# Minibinder variants against acriflavine resistance protein A

The target is acriflavine resistance protein A from Actinomyces.

Target sequence: MPLSSDLTTLQTLHSTLSGDVDSAHSIVSGTDTSLASAVWESPNADSFRSAWDEFRPKLIQFEQVLASAACDVANNHNNIAEANGVTDQPELPQVESYDA

Starting binder: DDDDDDDDDDDEVEDFFVRIERMFLDQLIDARDAVEDLRDRNPGGEVAGEQHERTIDKLEDYADLIRELFEED

Folding the sequences together gives this model.
Amino acid sequence: MPLSSDLTTLQTLHSTLSGDVDSAHSIVSGTDTSLASAVWESPNADSFRSAWDEFRPKLIQFEQVLASAACDVANNHNNIAEANGVTDQPELPQVESYDA
Amino acid sequence: DDDDDDDDDDDEVEDFFVRIERMFLDQLIDARDAVEDLRDRNPGGEVAGEQHERTIDKLEDYADLIRELFEED
């Protein structure tokens, strides 16, 4: 039955995109922590800090987009399951960004 | 004074962040492609078709937004 294959595919995509939200947050949090605690004083350190200041807000927005994508995949899955009376699959949760 | 490669360090930092962007963008594109494949396998399922098409459109919009966001100056 192709429906269960569709739902399994959407479950995998949801898991992947949810993991991407976690990964994007970890990069933001980890880089912030490393720069705050570093005794790194060089032109390379200054260049990286400047690039990070520019990149950081873009990565936060990317995290929010990934969460929105995961939510859309979850809604796709849940709506198909509901319309077809599927009761043996979990409902996929909404995904929240960390850095709203 | 022949050193005109001062921008090599900047290129490496920018390449690092571009690789991060590309990693996540590829995930969005792969997700869009997977949902397109589902849509194509089940064109006659009205509810499923509508859901897949809506999701494809949103994932395309997200990918376009990210490309514009990370566009270099």
């Amino acid at each position: 039955m192709p429906l269960s294959s569709d739902l399994t595919t959407l479950q995998t995509l949801h898991s992947t995109l949810s993991g991407d939200v976690d990964s994007a947050h970890s990069i933001v949090s980890g880089t912030d922590t490393s720069l705050a605690s570093a005794v790194w004083e060089s032109p390379n350190a200054d260049s990286f800090r400047s690039a990070w200041d520019e990149f950081r807000p873009k990565l936060i927005q990317f995290e929010q987009v990934l969460a929105s994508a995961a939510c859309d995949v979850a809604n796709n899955h849940n709506n198909i399951a509901e319309a077809n009376g599927v009761t043996d699959q979990p409902e996929l949760p909404q995904v929240e960004s960390y850095d709203a | 004074d022949d050193d005109d490669d001062d921008d090599d360090d900047d290129d490496e930092v920018e390449d690092f962040f571009v690789r991060i962007e590309r990693m996540f963008l590829d995930q969005l594109i792969d997700a869009r492609d997977a949902v397109e494949d589902l849509r194509d396998r089940n064109p006659g399922g009205e509810v499923a078709g509508e859901q897949h098409e809506r999701t494809i459109d949103k994932l395309e919009d997200y990918a376009d937004l990210i490309r514009e966001l990370f566009e270099e100056d």

All structures and effects here are computed rather than measured, with each outcome resting on a model's assessment of the interface.

## Variant 1: A34T

A34, in the binder's first helix, rests against target L13. With A34T, the modelled complex seems more tightly bound, and this variant becomes the current lead. T34 keeps that contact, while binder A31 also reaches L13 and binder P43 meets target P2 and L3. The gain may come from a subtle resettling of this end of the binder.

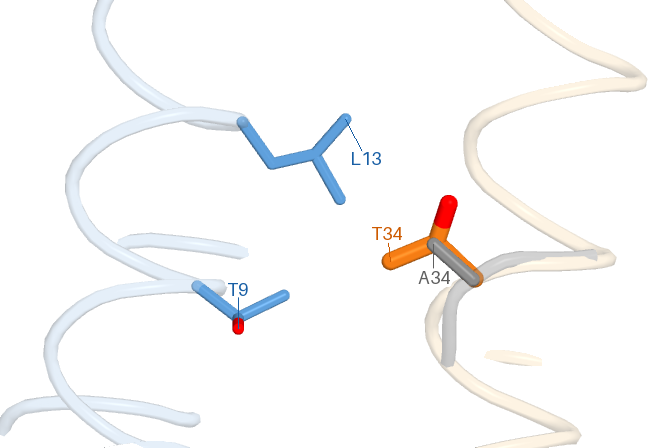
A34T beside target T9 and L13, with the old side chain gray, the new one orange and target residues blue. Only one of the repeated predictions is pictured each time, with dashes for its possible hydrogen bonds; the discussion ignores those that don't recur across predictions.

## Variant 2: I20W, H52R, F70D

Binder I20 in helix 1 touches target I27 and F55. In helix 2, H52 hydrogen-bonds to target N76, and F70 lies against target F55, K58 and F62. Taken together, the mutations are predicted to disfavor binding strongly and are dropped. W20 retains only I27, R52 grazes N76, and D70 has no lasting contact. Lost hydrophobic packing is a plausible cause, though no single mutation can be blamed.

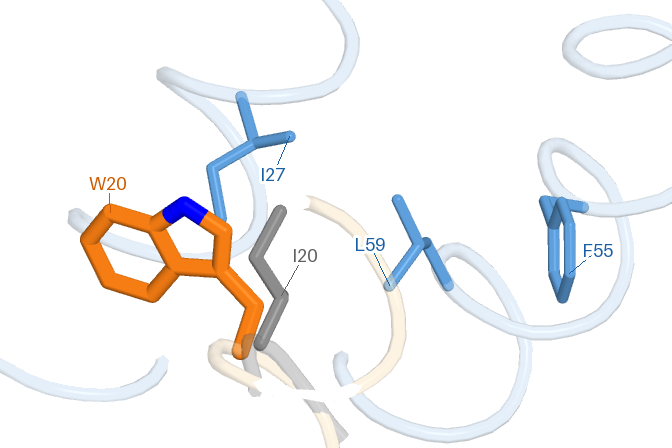
I20W with target I27, F55 and L59.

## Variant 3: D6N, Q27R, L28G

Binder D6 sits in a loop with no stable partner, while Q27 and L28 in helix 1 touch target D20 and L66, respectively. The variant's predicted affinity comes out far behind the current lead's. R27 forms a salt bridge with D20, but G28 loses L66, and N6 stays unengaged. Glycine removes a hydrophobic side chain and tends to destabilize helices, which may outweigh the new charge pair.

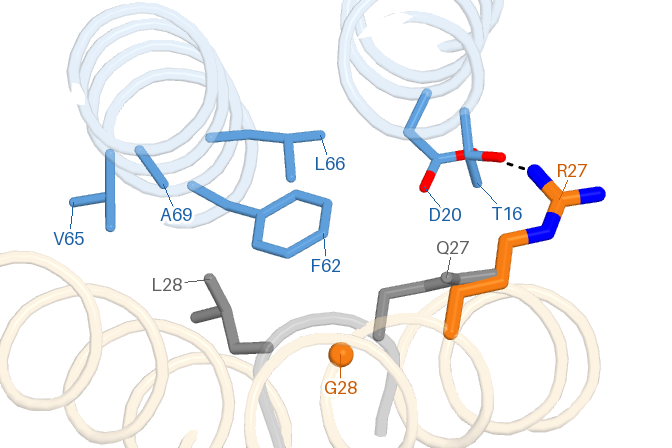
Q27R and L28G with target T16, D20, F62, V65, L66 and A69.

## Variant 4: D6T, F24L, L59I

Binder F24 in helix 1 nestles among target D20, S23, A24, I27, L59, F62 and L66. Binder L59 in helix 2 touches target A69, and loop residue D6 is free. Compared directly, the variant and the current lead are expected to bind about the same, so the lead stays. L24 reaches only F62, and I59 skims A69. New contacts from binder L28 to target V65 and binder A31 to target L17 may compensate.

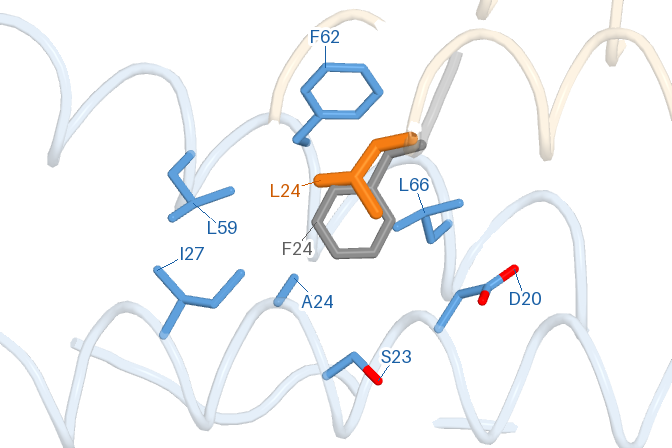
F24L among target D20, S23, A24, I27, L59, F62 and L66.

## Variant 5: H52L, Y62D, F70Y

In binder helix 2, H52 hydrogen-bonds to target N76, Y62 covers target V65, S68 and A69 while bonding to D72, and F70 meets target F55, K58 and F62. Predicted affinity is sharply down for this variant. L52 touches N76 without the hydrogen bond, D62 keeps only V65, and Y70 disengages. A carboxylate near target D72 is probably unfavorable, but any of the three mutations could contribute.

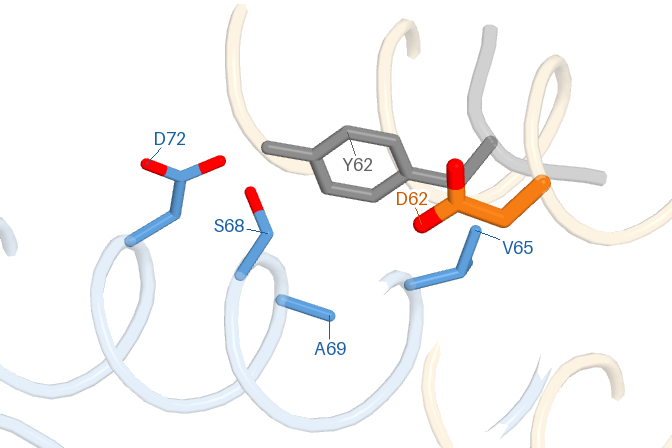
Y62D with target V65, S68, A69 and D72.

## Variant 6: E21L

E21, in binder helix 1, only brushes target F62. With E21L, the modelled complex seems about as tightly bound, and the mutation is not kept. Leucine fits against target F55, K58, L59 and F62, but binder F70 loses F55 and binder P43 loses target P2 and L3. The added packing may simply replace contacts made elsewhere.

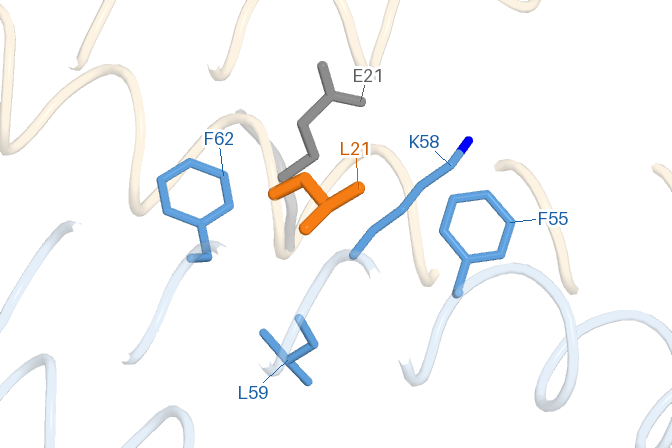
E21L with target F55, K58, L59 and F62.

## Variant 7: D6E, D37E, E72K

Binder D6, in a loop, and D37, in helix 1, have no steady partners; loop residue E72 grazes target E54 and K58. As a set, the mutations appear binding-neutral in the prediction, leaving the lead unchanged. None of the new side chains holds onto the target, which probably explains why even a charge reversal matters little.

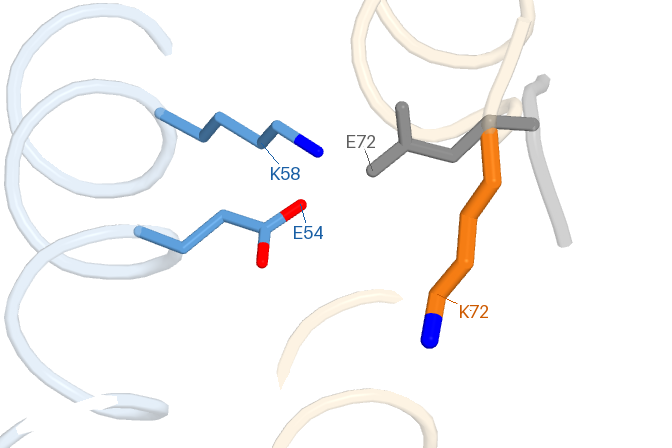
E72K with target E54 and K58.

## Variant 8: Q27H

Q27, in binder helix 1, leans on target D20. The computed affinity of the Q27H variant comes out about even with the current lead's, so glutamine stays. Histidine adds a hydrogen bond to D20 and touches target T16. The new bond may do little more than repay the cost of removing water from these polar groups.

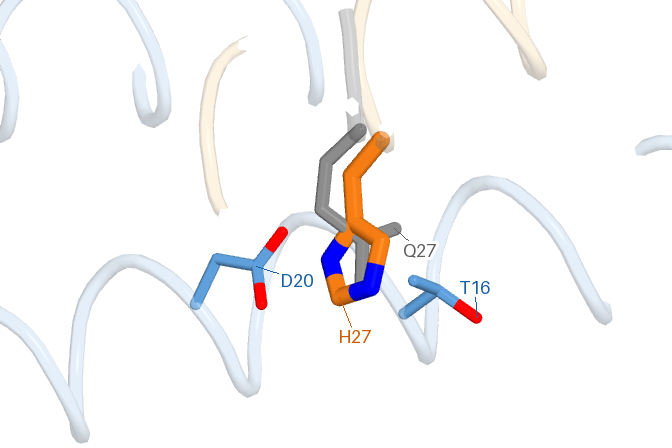
Q27H with target T16 and D20.

## Variant 9: V13S, A31D, Q51Y

In binder helix 1, V13 touches target F48 and A31 touches target L13. Q51 in helix 2 lies along target N76, N79 and I80, hydrogen-bonding to N79. Against the current lead, this variant is predicted to bind much more weakly. S13 scarcely reaches F48, D31 brings a negative charge close to target D20, and Y51 loses both N76 and the bond to N79. Each is a plausible cost, and their shares cannot be separated.

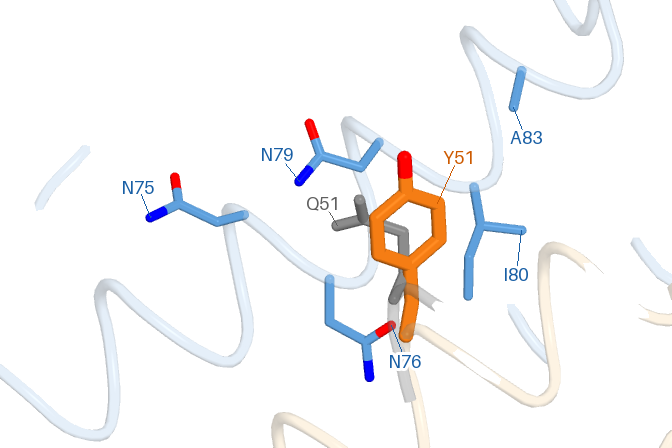
Q51Y with target N75, N76, N79, I80 and A83.

## Variant 10: Y62K

Y62, in binder helix 2, spans target V65, S68 and A69 and hydrogen-bonds to D72. Predicted affinity is essentially flat for Y62K, and tyrosine is retained. Lysine covers the same uncharged residues, hydrogen-bonds to S68 and forms a salt bridge with D72. Its long aliphatic stem and charged tip apparently stand in for the ring and hydroxyl.

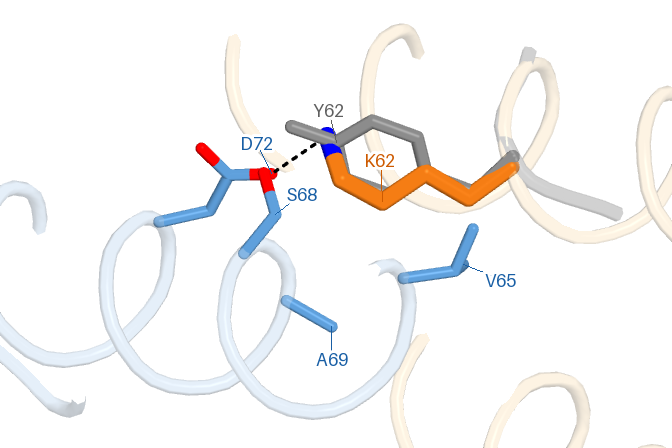
Y62K with target V65, S68, A69 and D72.

## Variant 11: F24P

Binder F24 occupies the pocket between the target helix carrying D20 and I27 and the one carrying L59, F62 and L66. With F24P, the modelled complex seems more loosely bound. Proline touches only F62. It also lacks a backbone amide hydrogen, so strain in binder helix 1 may accompany the lost packing.

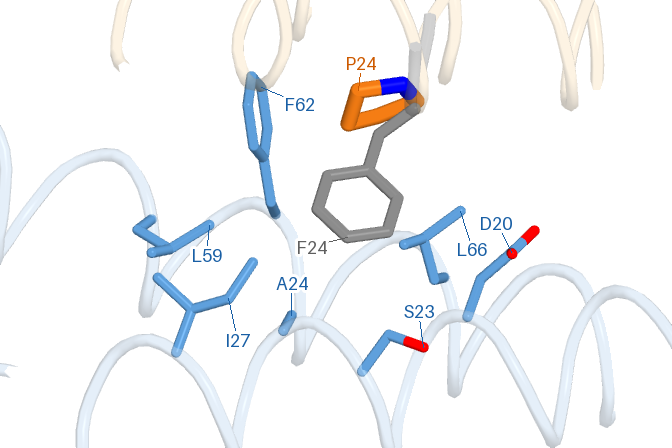
F24P among target D20, S23, A24, I27, L59, F62 and L66.

## Variant 12: D9E, H52N, L69I

D9 in binder helix 1 just reaches target N44. In helix 2, H52 hydrogen-bonds to target N76, and L69 touches target K58 and Q61. Taken together, the mutations are predicted to favor binding, and all three join A34T in the current lead.

The longer E9 rests on N44 and hydrogen-bonds to it, N52 preserves the bond to N76, and I69 adds target F62. Binder L65 now meets target V65, and binder F70 trades packing on target K58 for a backbone hydrogen bond, while binder F24 loses F62. Better reach at position 9 or a better fit at 69 could explain the gain, but neither is isolated.

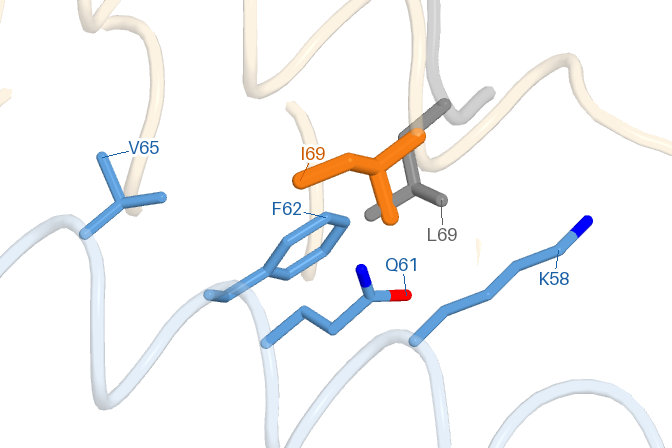
L69I with target K58, Q61, F62 and V65.

## Variant 13: E21L, Q27H, Q51S

In the new lead, binder E21 touches target F62, Q27 touches target D20, and Q51 lines target N76, N79 and I80. The variant's predicted affinity comes out behind the current lead's. L21 and H27 repeat their earlier contacts, while the short S51 only hydrogen-bonds to N76. Binder F16, I20 and F24 each lose some packing, and binder E14 approaches the like-charged target E54. Both a disturbed helix 1 and lost reach at position 51 may contribute.

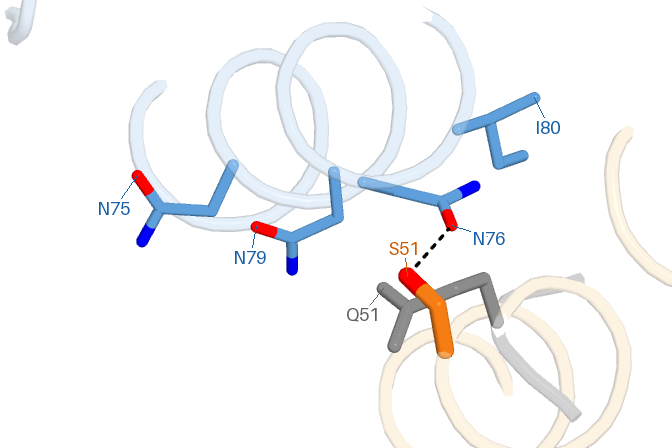
Q51S with target N75, N76, N79 and I80.

## Variant 14: V13I, E21L, Y62K

Binder V13 sits on target F48, E21 on target F62, and Y62 on the target surface from V65 to D72. Set beside the current lead, this variant is expected to bind more weakly. I13 adds target S47, L21 spreads across the patch around target F55, and K62 pairs with D72. However, binder F16, L28 and Q51 lose target F48, L66 and N76, respectively, and binder E14 again nears target E54. These indirect costs may outweigh the local gains.

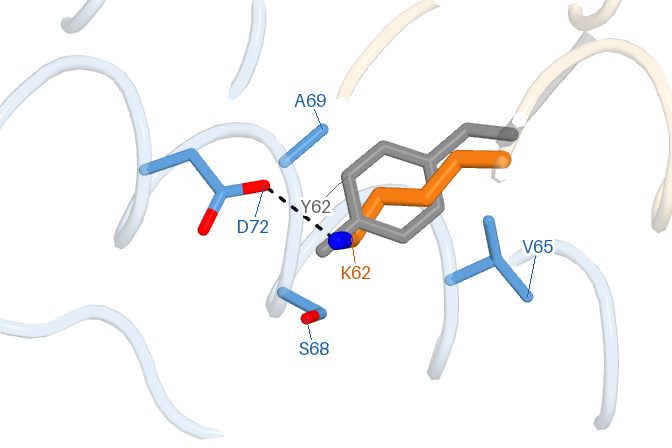
Y62K beside target V65, S68, A69 and D72.

## Variant 15: F24L

In the current lead, binder F24 contacts target D20, S23, A24, I27, L59 and L66. Predicted affinity drops steeply with F24L alone. Leucine touches only target F62, which binder E21 and I69 both lose. The smaller side chain probably leaves the pocket underfilled. Variant 4 tolerates the same mutation with different companions and an earlier lead, so its cost seems to depend on the surrounding sequence.

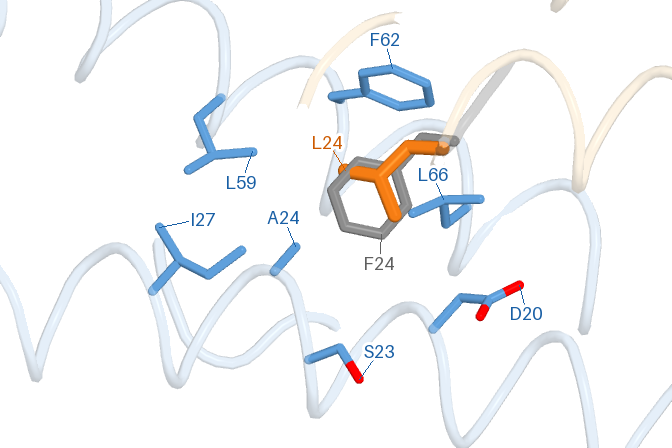
F24L with target D20, S23, A24, I27, L59, F62 and L66.

## Variant 16: E21L

Binder E21 rests against target F62 in the current lead. With E21L alone, the modelled complex seems more loosely bound. Leucine again contacts target F55, K58, L59 and F62, but binder F70 loses F55 and its backbone bond to K58, and binder F16 loses target F48. L21 may compete with F70 for this patch, an even trade in variant 6 but a costly one here.

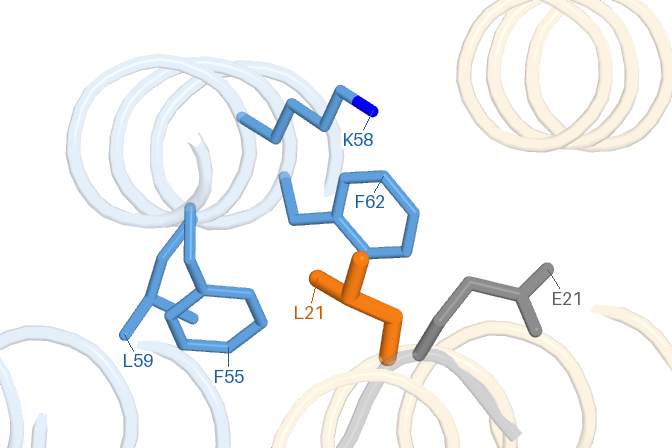
E21L beside target F55, K58, L59 and F62.

## Variant 17: V13Y, F16I, Q27R

In binder helix 1, V13 and F16 both touch target F48, and Q27 touches target D20. As a group, the mutations are predicted to disfavor binding and are not kept. Y13 stays on F48, I16 loses it, and R27 gains target T16 and a salt bridge with D20. Binder F70 and E72 also lose their backbone bonds to target K58. As in variant 3, the salt bridge seems unable to offset the accompanying losses.

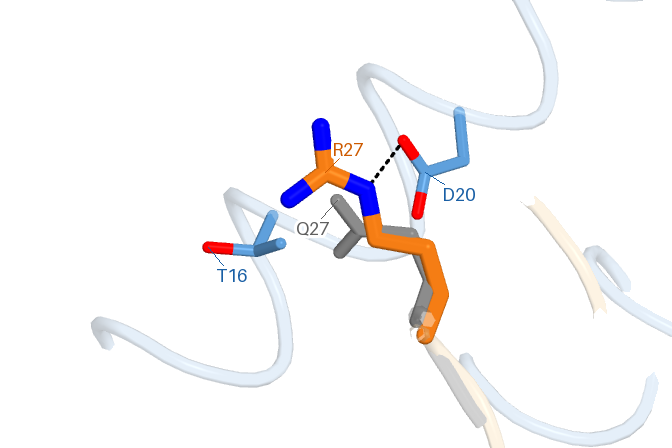
Q27R with target T16 and D20.

## What the target wants from a binder

The best design by predicted binding is variant 12, which carries D9E, A34T, H52N and L69I.

Final binder: DDDDDDDDEDDEVEDFFVRIERMFLDQLIDARDTVEDLRDRNPGGEVAGEQNERTIDKLEDYADLIREIFEED

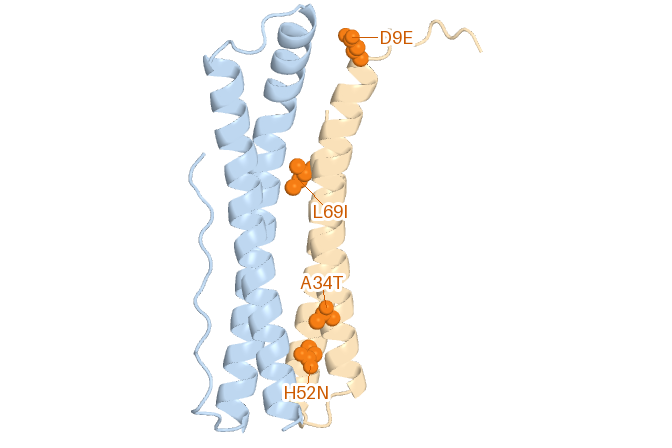
The whole final complex, with the target pale blue, the binder pale orange and the side chains changed by D9E, A34T, H52N and L69I as orange spheres.

The predictions favor two helices presenting a continuous hydrophobic face. On helix 1, binder V13, F16, F17 and I20 cover the aromatic region around target F48 and F55, the ring of F24 fills the pocket between target helices, and L28 meets target L66. On helix 2, binder L65, I66, I69 and F70 cover the target surface from F55 to V65. Threonine at binder position 34 is the only individually demonstrated gain in predicted binding, although it has no steady target contact in the final model.

Around this core, the models favor polar side chains that reach their partners: binder E9 to target N44, Q51 to target N79, and N52 to target N76. Binder position 62 accepts tyrosine or, in the earlier lead, lysine, both of which combine packing with a bond to target D72. Position 27 likewise tolerates glutamine or histidine there.

The predictions argue against shrinking binder F24, placing proline there, or putting leucine at position 21. Less directly, combined mutations warn against glycine at 28, aspartate at 31 or 62 near the target's acidic residues, and replacing F16, Q51 or F70. Extra contacts are not expected to help when they displace existing ones.